Engineer: The target is a carrier domain-containing protein from Paenibacillus.

Target sequence: MQEQIIAMISEIKDDAQLANRLNEHSSIMEDGGLDSLQLITFLLKVEERFDIEIDFEQFDFDFLESVTTFCNYISELQKTASV

Starting binder: SLSEEERELLATHLWLFNWFADGALEFLREVVAEAEEGGGGETKEDAEEAEEEVHRAQREMRRAVEAGDVEEAKRVLRSVLKLLTEAVRKKRAQ

Computed backbone of the complex, before any changes:
Amino acid sequence: MQEQIIAMISEIKDDAQLANRLNEHSSIMEDGGLDSLQLITFLLKVEERFDIEIDFEQFDFDFLESVTTFCNYISELQKTASV
Amino acid sequence: SLSEEERELLATHLWLFNWFADGALEFLREVVAEAEEGGGGETKEDAEEAEEEVHRAQREMRRAVEAGDVEEAKRVLRSVLKLLTEAVRKKRAQ
């Protein structure tokens, strides 16, 4: 999952070298260098890729603190959606 | 008076709000420009209404920060996030 998230960020940034600089401890917003529209595009792509629904009215930006934290958030949403 | 923690939370939410609000206005202005070239009056009207909603949210955030109201600042930030998300979803559905 972490490698997929890093790859998606690199695709949105159109920067293949970004994947070499990002790791599981990287901040999605700060280290990914996404602007606000790119972040929304990223989150919508994540919904499609992992077949989940993000509640933007209750969204907590602490979920973006690191790739690991964000992957844990996705996994929790998958548990709710898959049962 | 506000605590240091409350000041930091307000500053963080204000920064995030401005970041999303700027992105939303930039995106919606492009939607309006495209609709003007294509003659899509209904799409243009929807995007202009959304721009007005962003401006209303900017006033709400200013009032929340002036009042030191962290919970209102959080609510207003989420409202602009939802507004931008809906606008992007509509564009992708075209």
């Amino acid at each position: 999952m972490q490698e997929q998230i890093i790859a998606m960020i690199s695709e949105i940034k159109d920067d293949a070298q970004l994947a070499n600089r990002l790791n599981e401890h990287s901040s999605i917003m700060e280290d990914g260098g996404l602007d606000s529209l790119q972040l929304i595009t990223f989150l919508l792509k994540v919904e499609e890729r992992f077949d989940i629904e993000i509640d933007f009215e209750q969204f907590d930006f602490d979920f973006l603190e690191s790739v690991t934290t964000f992957c844990n958030y996705i996994s929790e949403l998958q548990k709710t959606a898959s049962v | 008076s506000l605590s240091e923690e409350e000041r930091e939370l307000l500053a963080t939410h204000l920064w995030l709000f401005n970041w999303f609000a700027d992105g939303a206005l930039e995106f919606l202005r492009e939607v309006v420009a495209e609709a003007e070239e294509g003659g899509g009056g209904e799409t243009k009207e929807d995007a202009e209404e959304a721009e007005e909603e962003v401006h209303r949210a900017q006033r709400e955030m200013r009032r929340a920060v002036e009042a030191g109201d962290v919970e209102e600042a959080k609510r207003v930030l989420r409202s602009v996030l939802k507004l931008l998300t809906e606008a992007v979803r509509k564009k992708r559905a075209q």

Analyst: All structures and binding outcomes here are computed predictions, not measurements.

Engineer: So if I introduce Arg78Lys in the binder's third helix, does predicted binding go down?

Analyst: No, it holds steady. Arginine rests against target Glu57, while lysine only grazes Glu57 and Gln58, and binder Leu81 loses contact with target Phe59. Neither long, positive side chain seems preferred, so the starting design remains the incumbent.

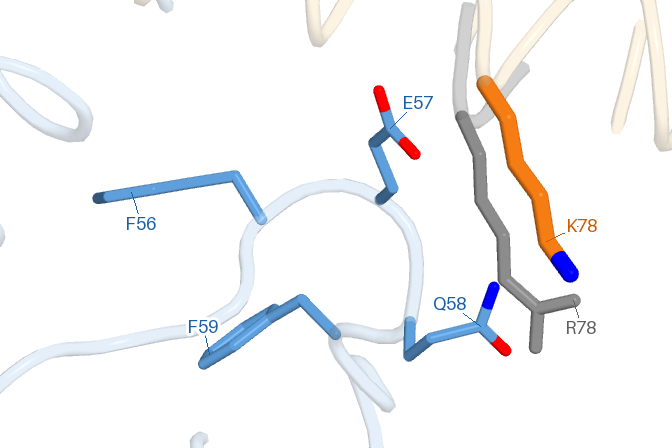
Arg78Lys, with the old side chain gray, the new one orange, and target Phe56, Glu57, Gln58 and Phe59 blue. Each close-up shows one of several predicted models, with close polar atoms joined by dashes; the text goes by what most predictions agree on, which may be fewer bonds.

Engineer: Would the Arg78Asn variant be expected to bind more weakly than the incumbent, or more strongly?

Analyst: More strongly, most likely. Asparagine keeps the contact with target Glu57 and adds hydrogen bonds to the backbone of Glu57 and Phe59. Its short amide probably suits this loop, where backbone groups are available for pairing. The edit carries forward.

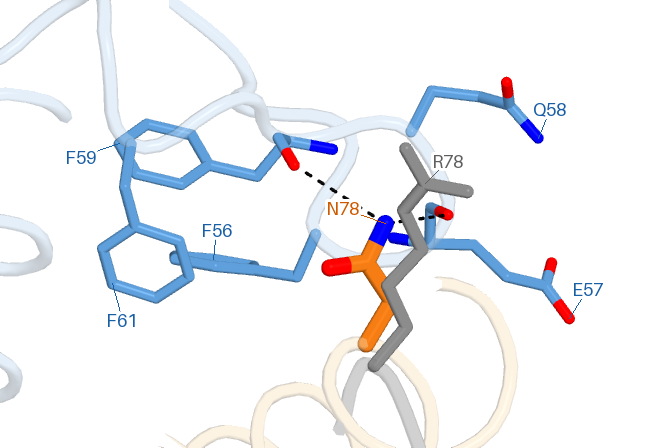
Arg78Asn beside target Phe56, Glu57, Gln58, Phe59 and Phe61.

Engineer: Does the Arg92Ala variant bind more tightly than the incumbent in the predictions?

Analyst: No, about as tightly. Near the end of helix 3, arginine forms a salt bridge with target Glu48, whereas alanine has no lasting target contact. That bridge apparently adds little. The incumbent keeps Arg92.

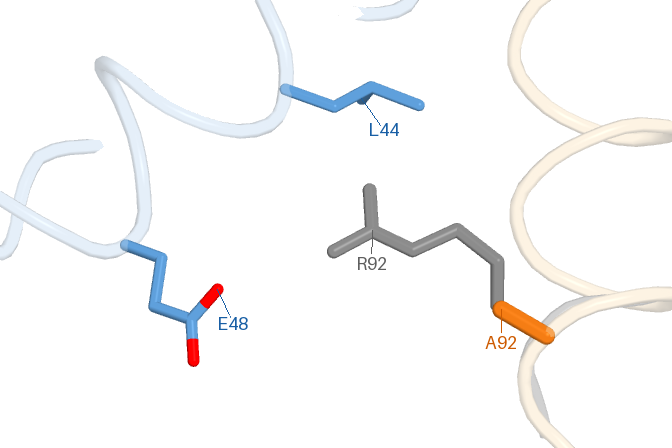
Arg92Ala with target Leu44 and Glu48.

Engineer: If I introduce Leu84Phe in helix 3, does modelled binding go down?

Analyst: No, it goes up. Leucine touches only target Ile40, while phenylalanine spans Ser36, Leu37 and Ile40. Broader coverage of that target helix seems to outweigh binder Leu81 losing its own contact with Ile40. Phe84 joins the incumbent.

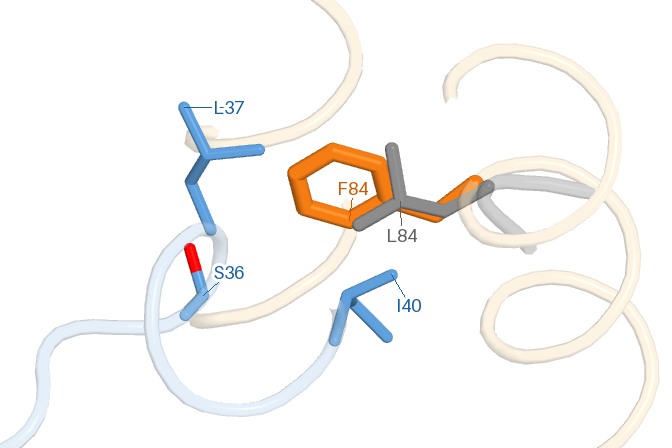
Leu84Phe with target Ser36, Leu37 and Ile40.

Engineer: Next door, would Thr85Ile make predicted binding weaker or stronger?

Analyst: Probably neither; roughly equal. Threonine already meets target Leu44 and Phe56, and isoleucine adds Ile40. The extra hydrocarbon brings no evident benefit, so the incumbent stands.

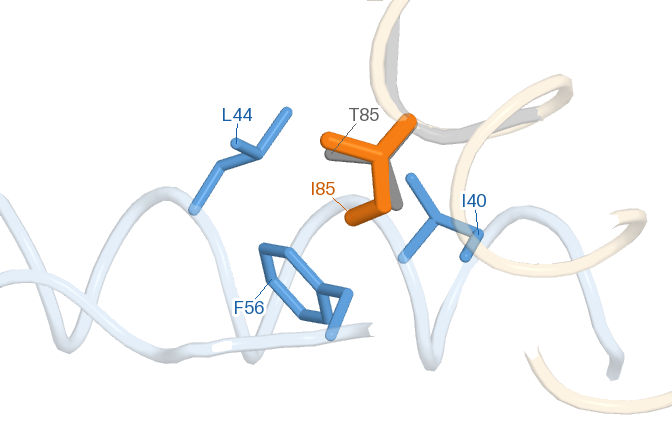
Thr85Ile with target Ile40, Leu44 and Phe56.

Engineer: Does the Phe20His variant, in the binder's first helix, have a tighter predicted hold than the incumbent?

Analyst: No, a looser one. Phenylalanine lies against target Ser36, Leu39, Ile40 and Phe61, and histidine retains only Ser36 and Phe61. A polar ring probably suits this greasy patch poorly. Binder Leu16 picks up target Met29, and binder Lys74 gains a salt bridge to target Asp60, but these do not compensate. The edit is dropped.

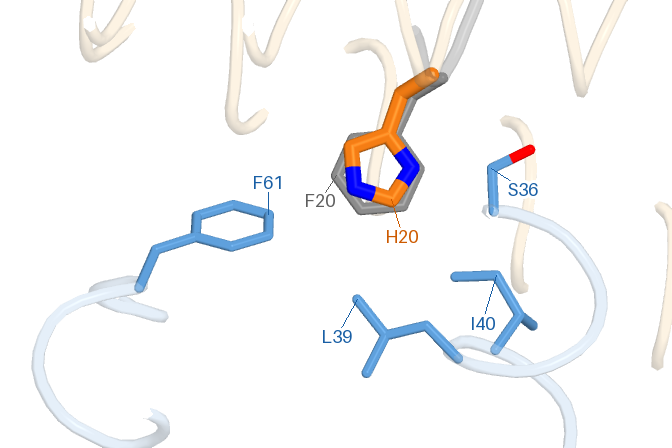
Phe20His with target Ser36, Leu39, Ile40 and Phe61.

Engineer: So if I introduce Phe84Val, does computed binding go down?

Analyst: Yes, it drops. The ring covers target Ser36, Leu37 and Ile40, but valine only brushes the last two. Together with the leucine result, this suggests that the position needs reach as well as hydrophobicity. Phe84 stays.

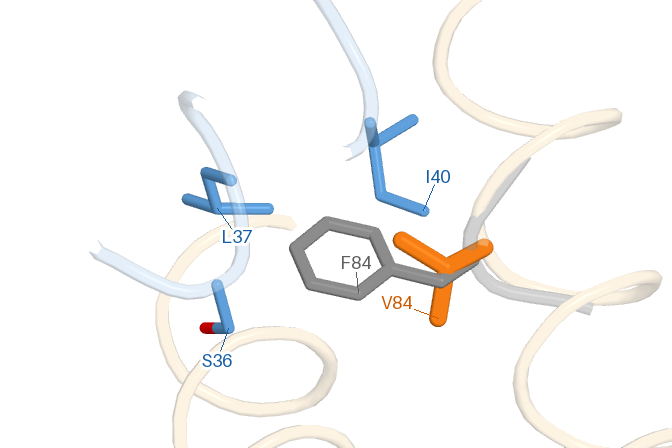
Phe84Val with target Ser36, Leu37 and Ile40.

Engineer: Would the Phe20Tyr variant be expected to bind more weakly than the incumbent, or more strongly?

Analyst: Far more weakly, most likely. Tyrosine touches the same target residues, Ser36, Leu39, Ile40 and Phe61, while binder Trp19 loses target Leu39. The contacts alone hardly explain so large a fall. The added hydroxyl may be buried without a hydrogen-bond partner, which would fit histidine's poor showing. The incumbent is unchanged.

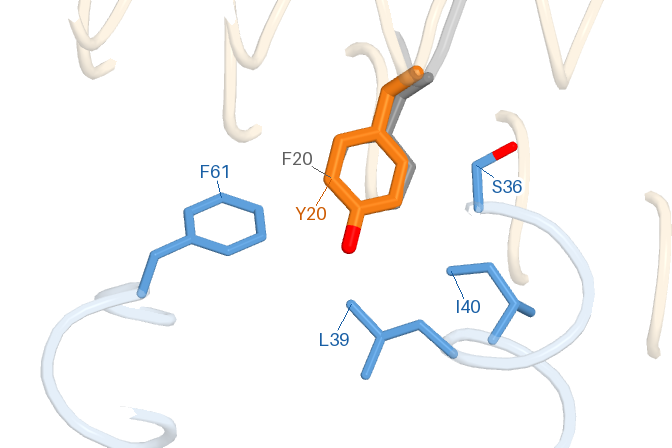
Phe20Tyr with target Ser36, Leu39, Ile40 and Phe61.

Engineer: Is the Thr85Ala variant predicted to bind more tightly than the incumbent?

Analyst: Yes, more tightly. Alanine keeps target Phe56 and trades Leu44 for Ile40. Binder Asn78 gains a hydrogen bond to the target's Phe56 backbone, and binder Leu81 regains Ile40, although binder Arg92 approaches the like-charged target Lys45. A smaller side chain may let helix 3 settle in a way that threonine and isoleucine do not. Ala85 carries forward.

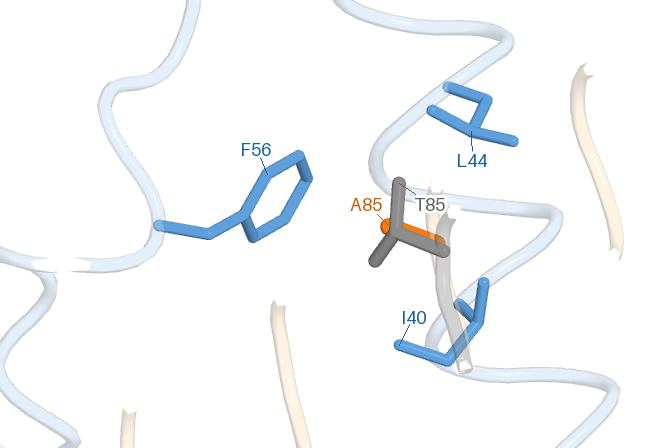
Thr85Ala with target Ile40, Leu44 and Phe56.

Engineer: If I now introduce Phe20Leu, does predicted binding go down?

Analyst: No, it goes up. Leucine keeps target Phe61 but gives up Ser36, Leu39 and Ile40, and binder Leu81 loses Ile40 too, so the contacts do not explain the gain. Perhaps leucine fits with less crowding while remaining nonpolar, unlike histidine or tyrosine. Leu20 enters the incumbent.

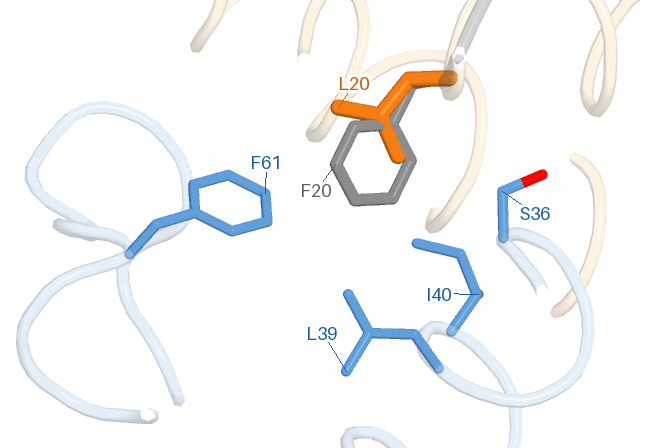
Phe20Leu with target Ser36, Leu39, Ile40 and Phe61.

Engineer: Would Asn78Trp make modelled binding weaker or stronger?

Analyst: Weaker, most likely. Asparagine hydrogen-bonds to the target backbone at Phe56, Glu57 and Phe59. Tryptophan leans on Glu57 and Gln58 and keeps only the bond to Phe59. Its bulk seems to disturb its binder neighbours too: Lys74 loses its hydrogen bond to target Phe59, Leu77 loses target Phe61, and Lys82 loses target Phe56. Asn78 stays.

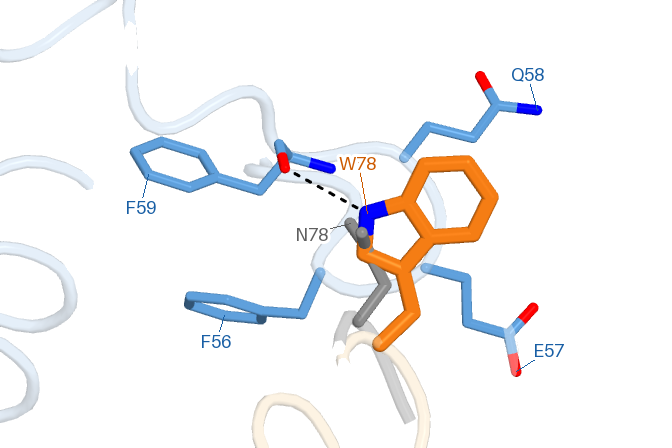
Asn78Trp with target Phe56, Glu57, Gln58 and Phe59.

Engineer: Does the Gly23Lys variant, in helix 1, bind more tightly than the incumbent in the predictions?

Analyst: No, about as tightly. Glycine scarcely reaches target Ser36, while lysine lies against Leu37. There seems to be room for a long side chain but little reward for it, so Gly23 remains.

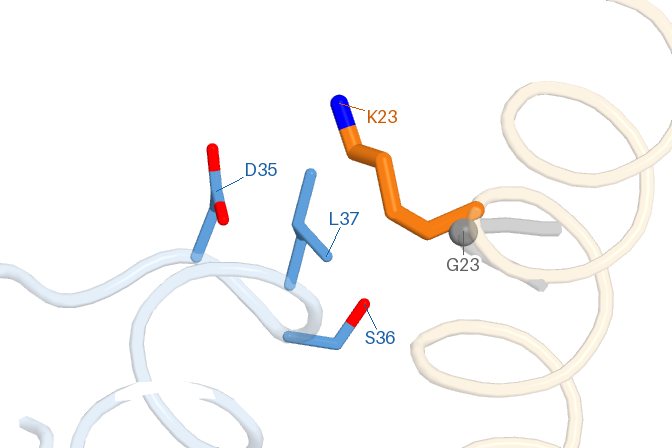
Gly23Lys with target Asp35, Ser36 and Leu37.

Engineer: So if I introduce Lys74Gln in helix 3, does expected binding go down?

Analyst: No, it holds steady. Lysine hydrogen-bonds to the backbone of target Phe59, and glutamine only skims that residue. This particular bond appears dispensable, but with no gain, the incumbent keeps lysine.

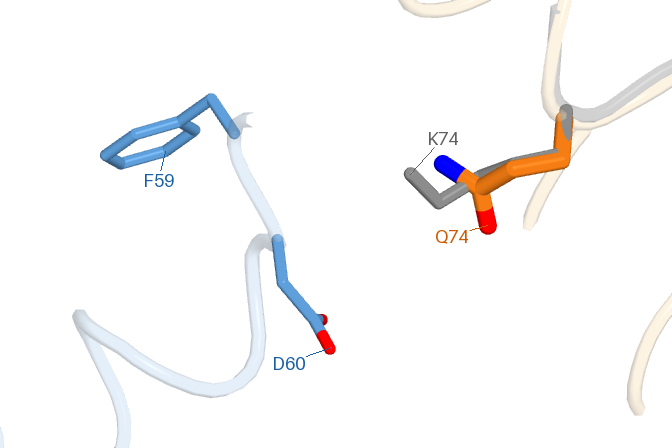
Lys74Gln with target Phe59 and Asp60.

Engineer: Would Leu81Met, in the same helix, give weaker or stronger predicted binding?

Analyst: Probably neither; roughly equal. Methionine keeps leucine's contacts with target Phe56, Phe59 and Phe61 and adds Ile40. Meanwhile, binder Leu77 loses target Phe61, and binder Asn78 loses its bond to the target's Glu57 backbone. The gain and losses may cancel. Leu81 stays.

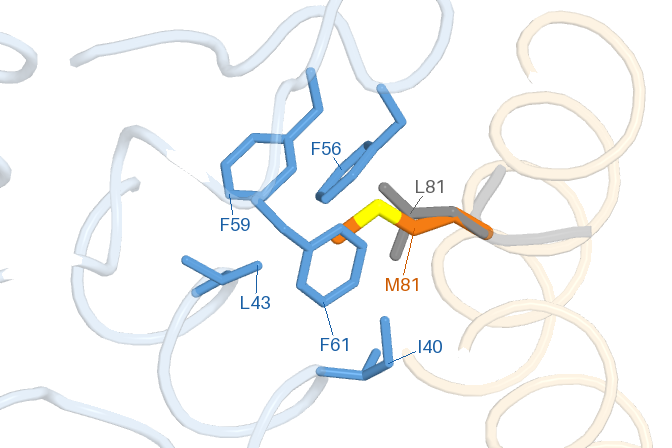
Leu81Met with target Ile40, Leu43, Phe56, Phe59 and Phe61.

Engineer: Is the Lys74His variant expected to bind more tightly than the incumbent?

Analyst: No, about as tightly. Histidine preserves the hydrogen bond to the target's Phe59 backbone, while binder Asn78 loses its bond to target Phe56. As with glutamine, position 74 looks tolerant, and the incumbent stands.

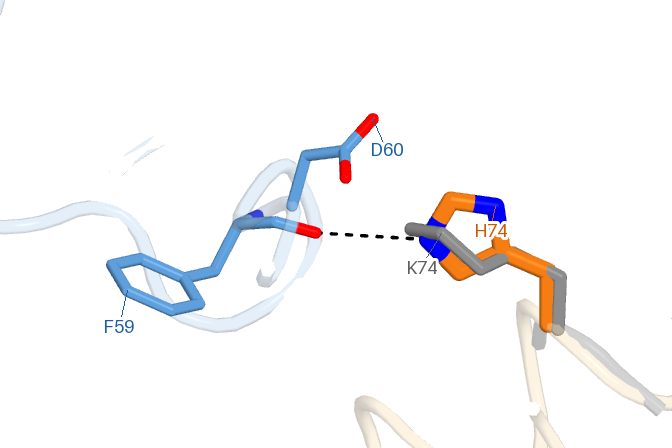
Lys74His with target Phe59 and Asp60.

Engineer: If I introduce Arg89Glu, late in helix 3, does computed binding go down?

Analyst: No, it holds steady. Arginine touches target Leu44 and forms a salt bridge with Glu47. Glutamate loses both and puts a negative charge near Glu47. The contacts do not explain the lack of a penalty, though water may screen these charges. Arg89 is retained.

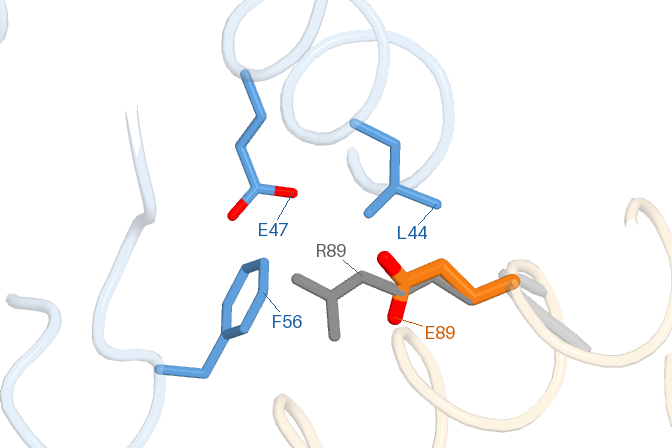
Arg89Glu with target Leu44, Glu47 and Phe56.

Engineer: Would the Ala85Gly variant be predicted to bind more weakly or more strongly?

Analyst: Probably neither; roughly equal. Alanine sits against target Ile40 and Phe56, while glycine makes only glancing contact with those and Leu44. Binder Lys82 also loses target Phe56. This suggests that alanine's advantage comes more from being small than from its own contacts. Ala85 stays.

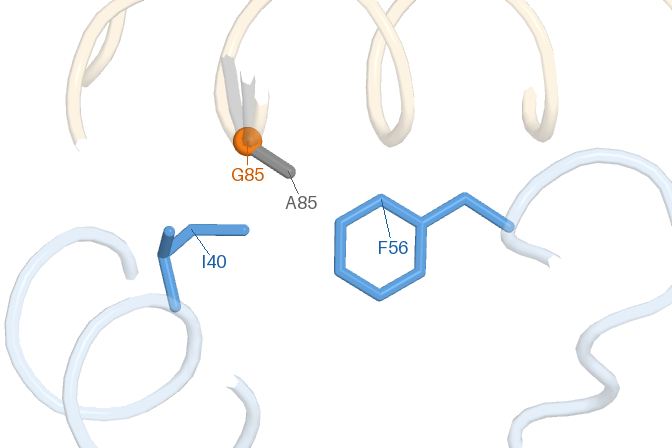
Ala85Gly with target Ile40 and Phe56.

Engineer: Does the Phe27Met variant, in helix 1, show tighter modelled binding than the incumbent?

Analyst: No, much the same. Phenylalanine rests on target Leu37, which methionine hardly reaches. That contact seems to matter little, perhaps because binder Phe84 also covers Leu37. The incumbent keeps Phe27.

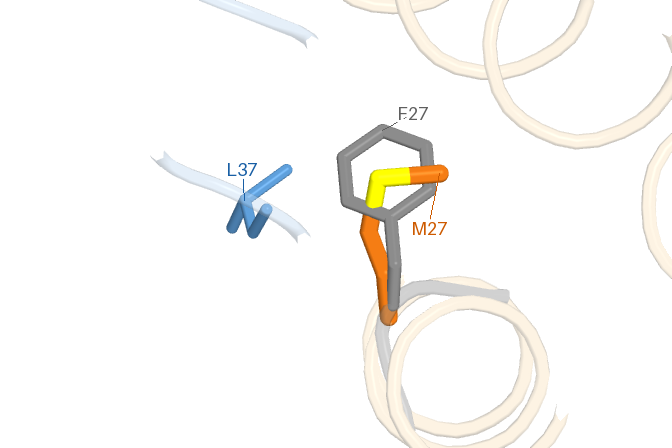
Phe27Met with target Leu37.

Engineer: Which design comes out best overall?

Analyst: The one carrying Phe20Leu, Arg78Asn, Leu84Phe and Thr85Ala. It is predicted to bind far better than the start, and its interface is modelled with confidence.

Final binder: SLSEEERELLATHLWLFNWLADGALEFLREVVAEAEEGGGGETKEDAEEAEEEVHRAQREMRRAVEAGDVEEAKRVLNSVLKLFAEAVRKKRAQ

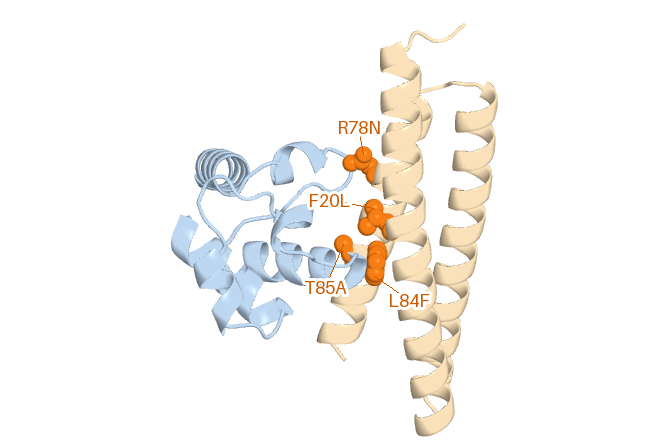
The whole final complex, with the target pale blue, the binder pale orange, and the side chains that differ from the start as orange spheres.

Engineer: What does this target want from a binder?

Analyst: The predictions favor nonpolar coverage of the target helix around Leu37 and Ile40 and of the loop phenylalanines 56, 59 and 61, together with hydrogen bonds to that loop's backbone. On the binder's third helix, that means a short amide at 78, a broad aromatic ring at 84 and a small residue at 85. Binder Leu77, Leu81 and Val88 complete the hydrophobic face, and Lys82 pairs with target Glu57.

On the binder's first helix, they favor leucine at 20, which joins Leu16 against target Phe61. Binder Trp19 covers target Met29, Asp35, Ser36 and Leu39, though no variant tests its importance.

They disfavor polar rings at binder position 20, especially tyrosine, as well as a short side chain like valine at 84 and bulky tryptophan at 78. The edits tried at 23, 27, 74, 81, 89 and 92 make little difference, even when a salt bridge is lost. Fit and suitable polarity appear to count for more than simply adding contacts.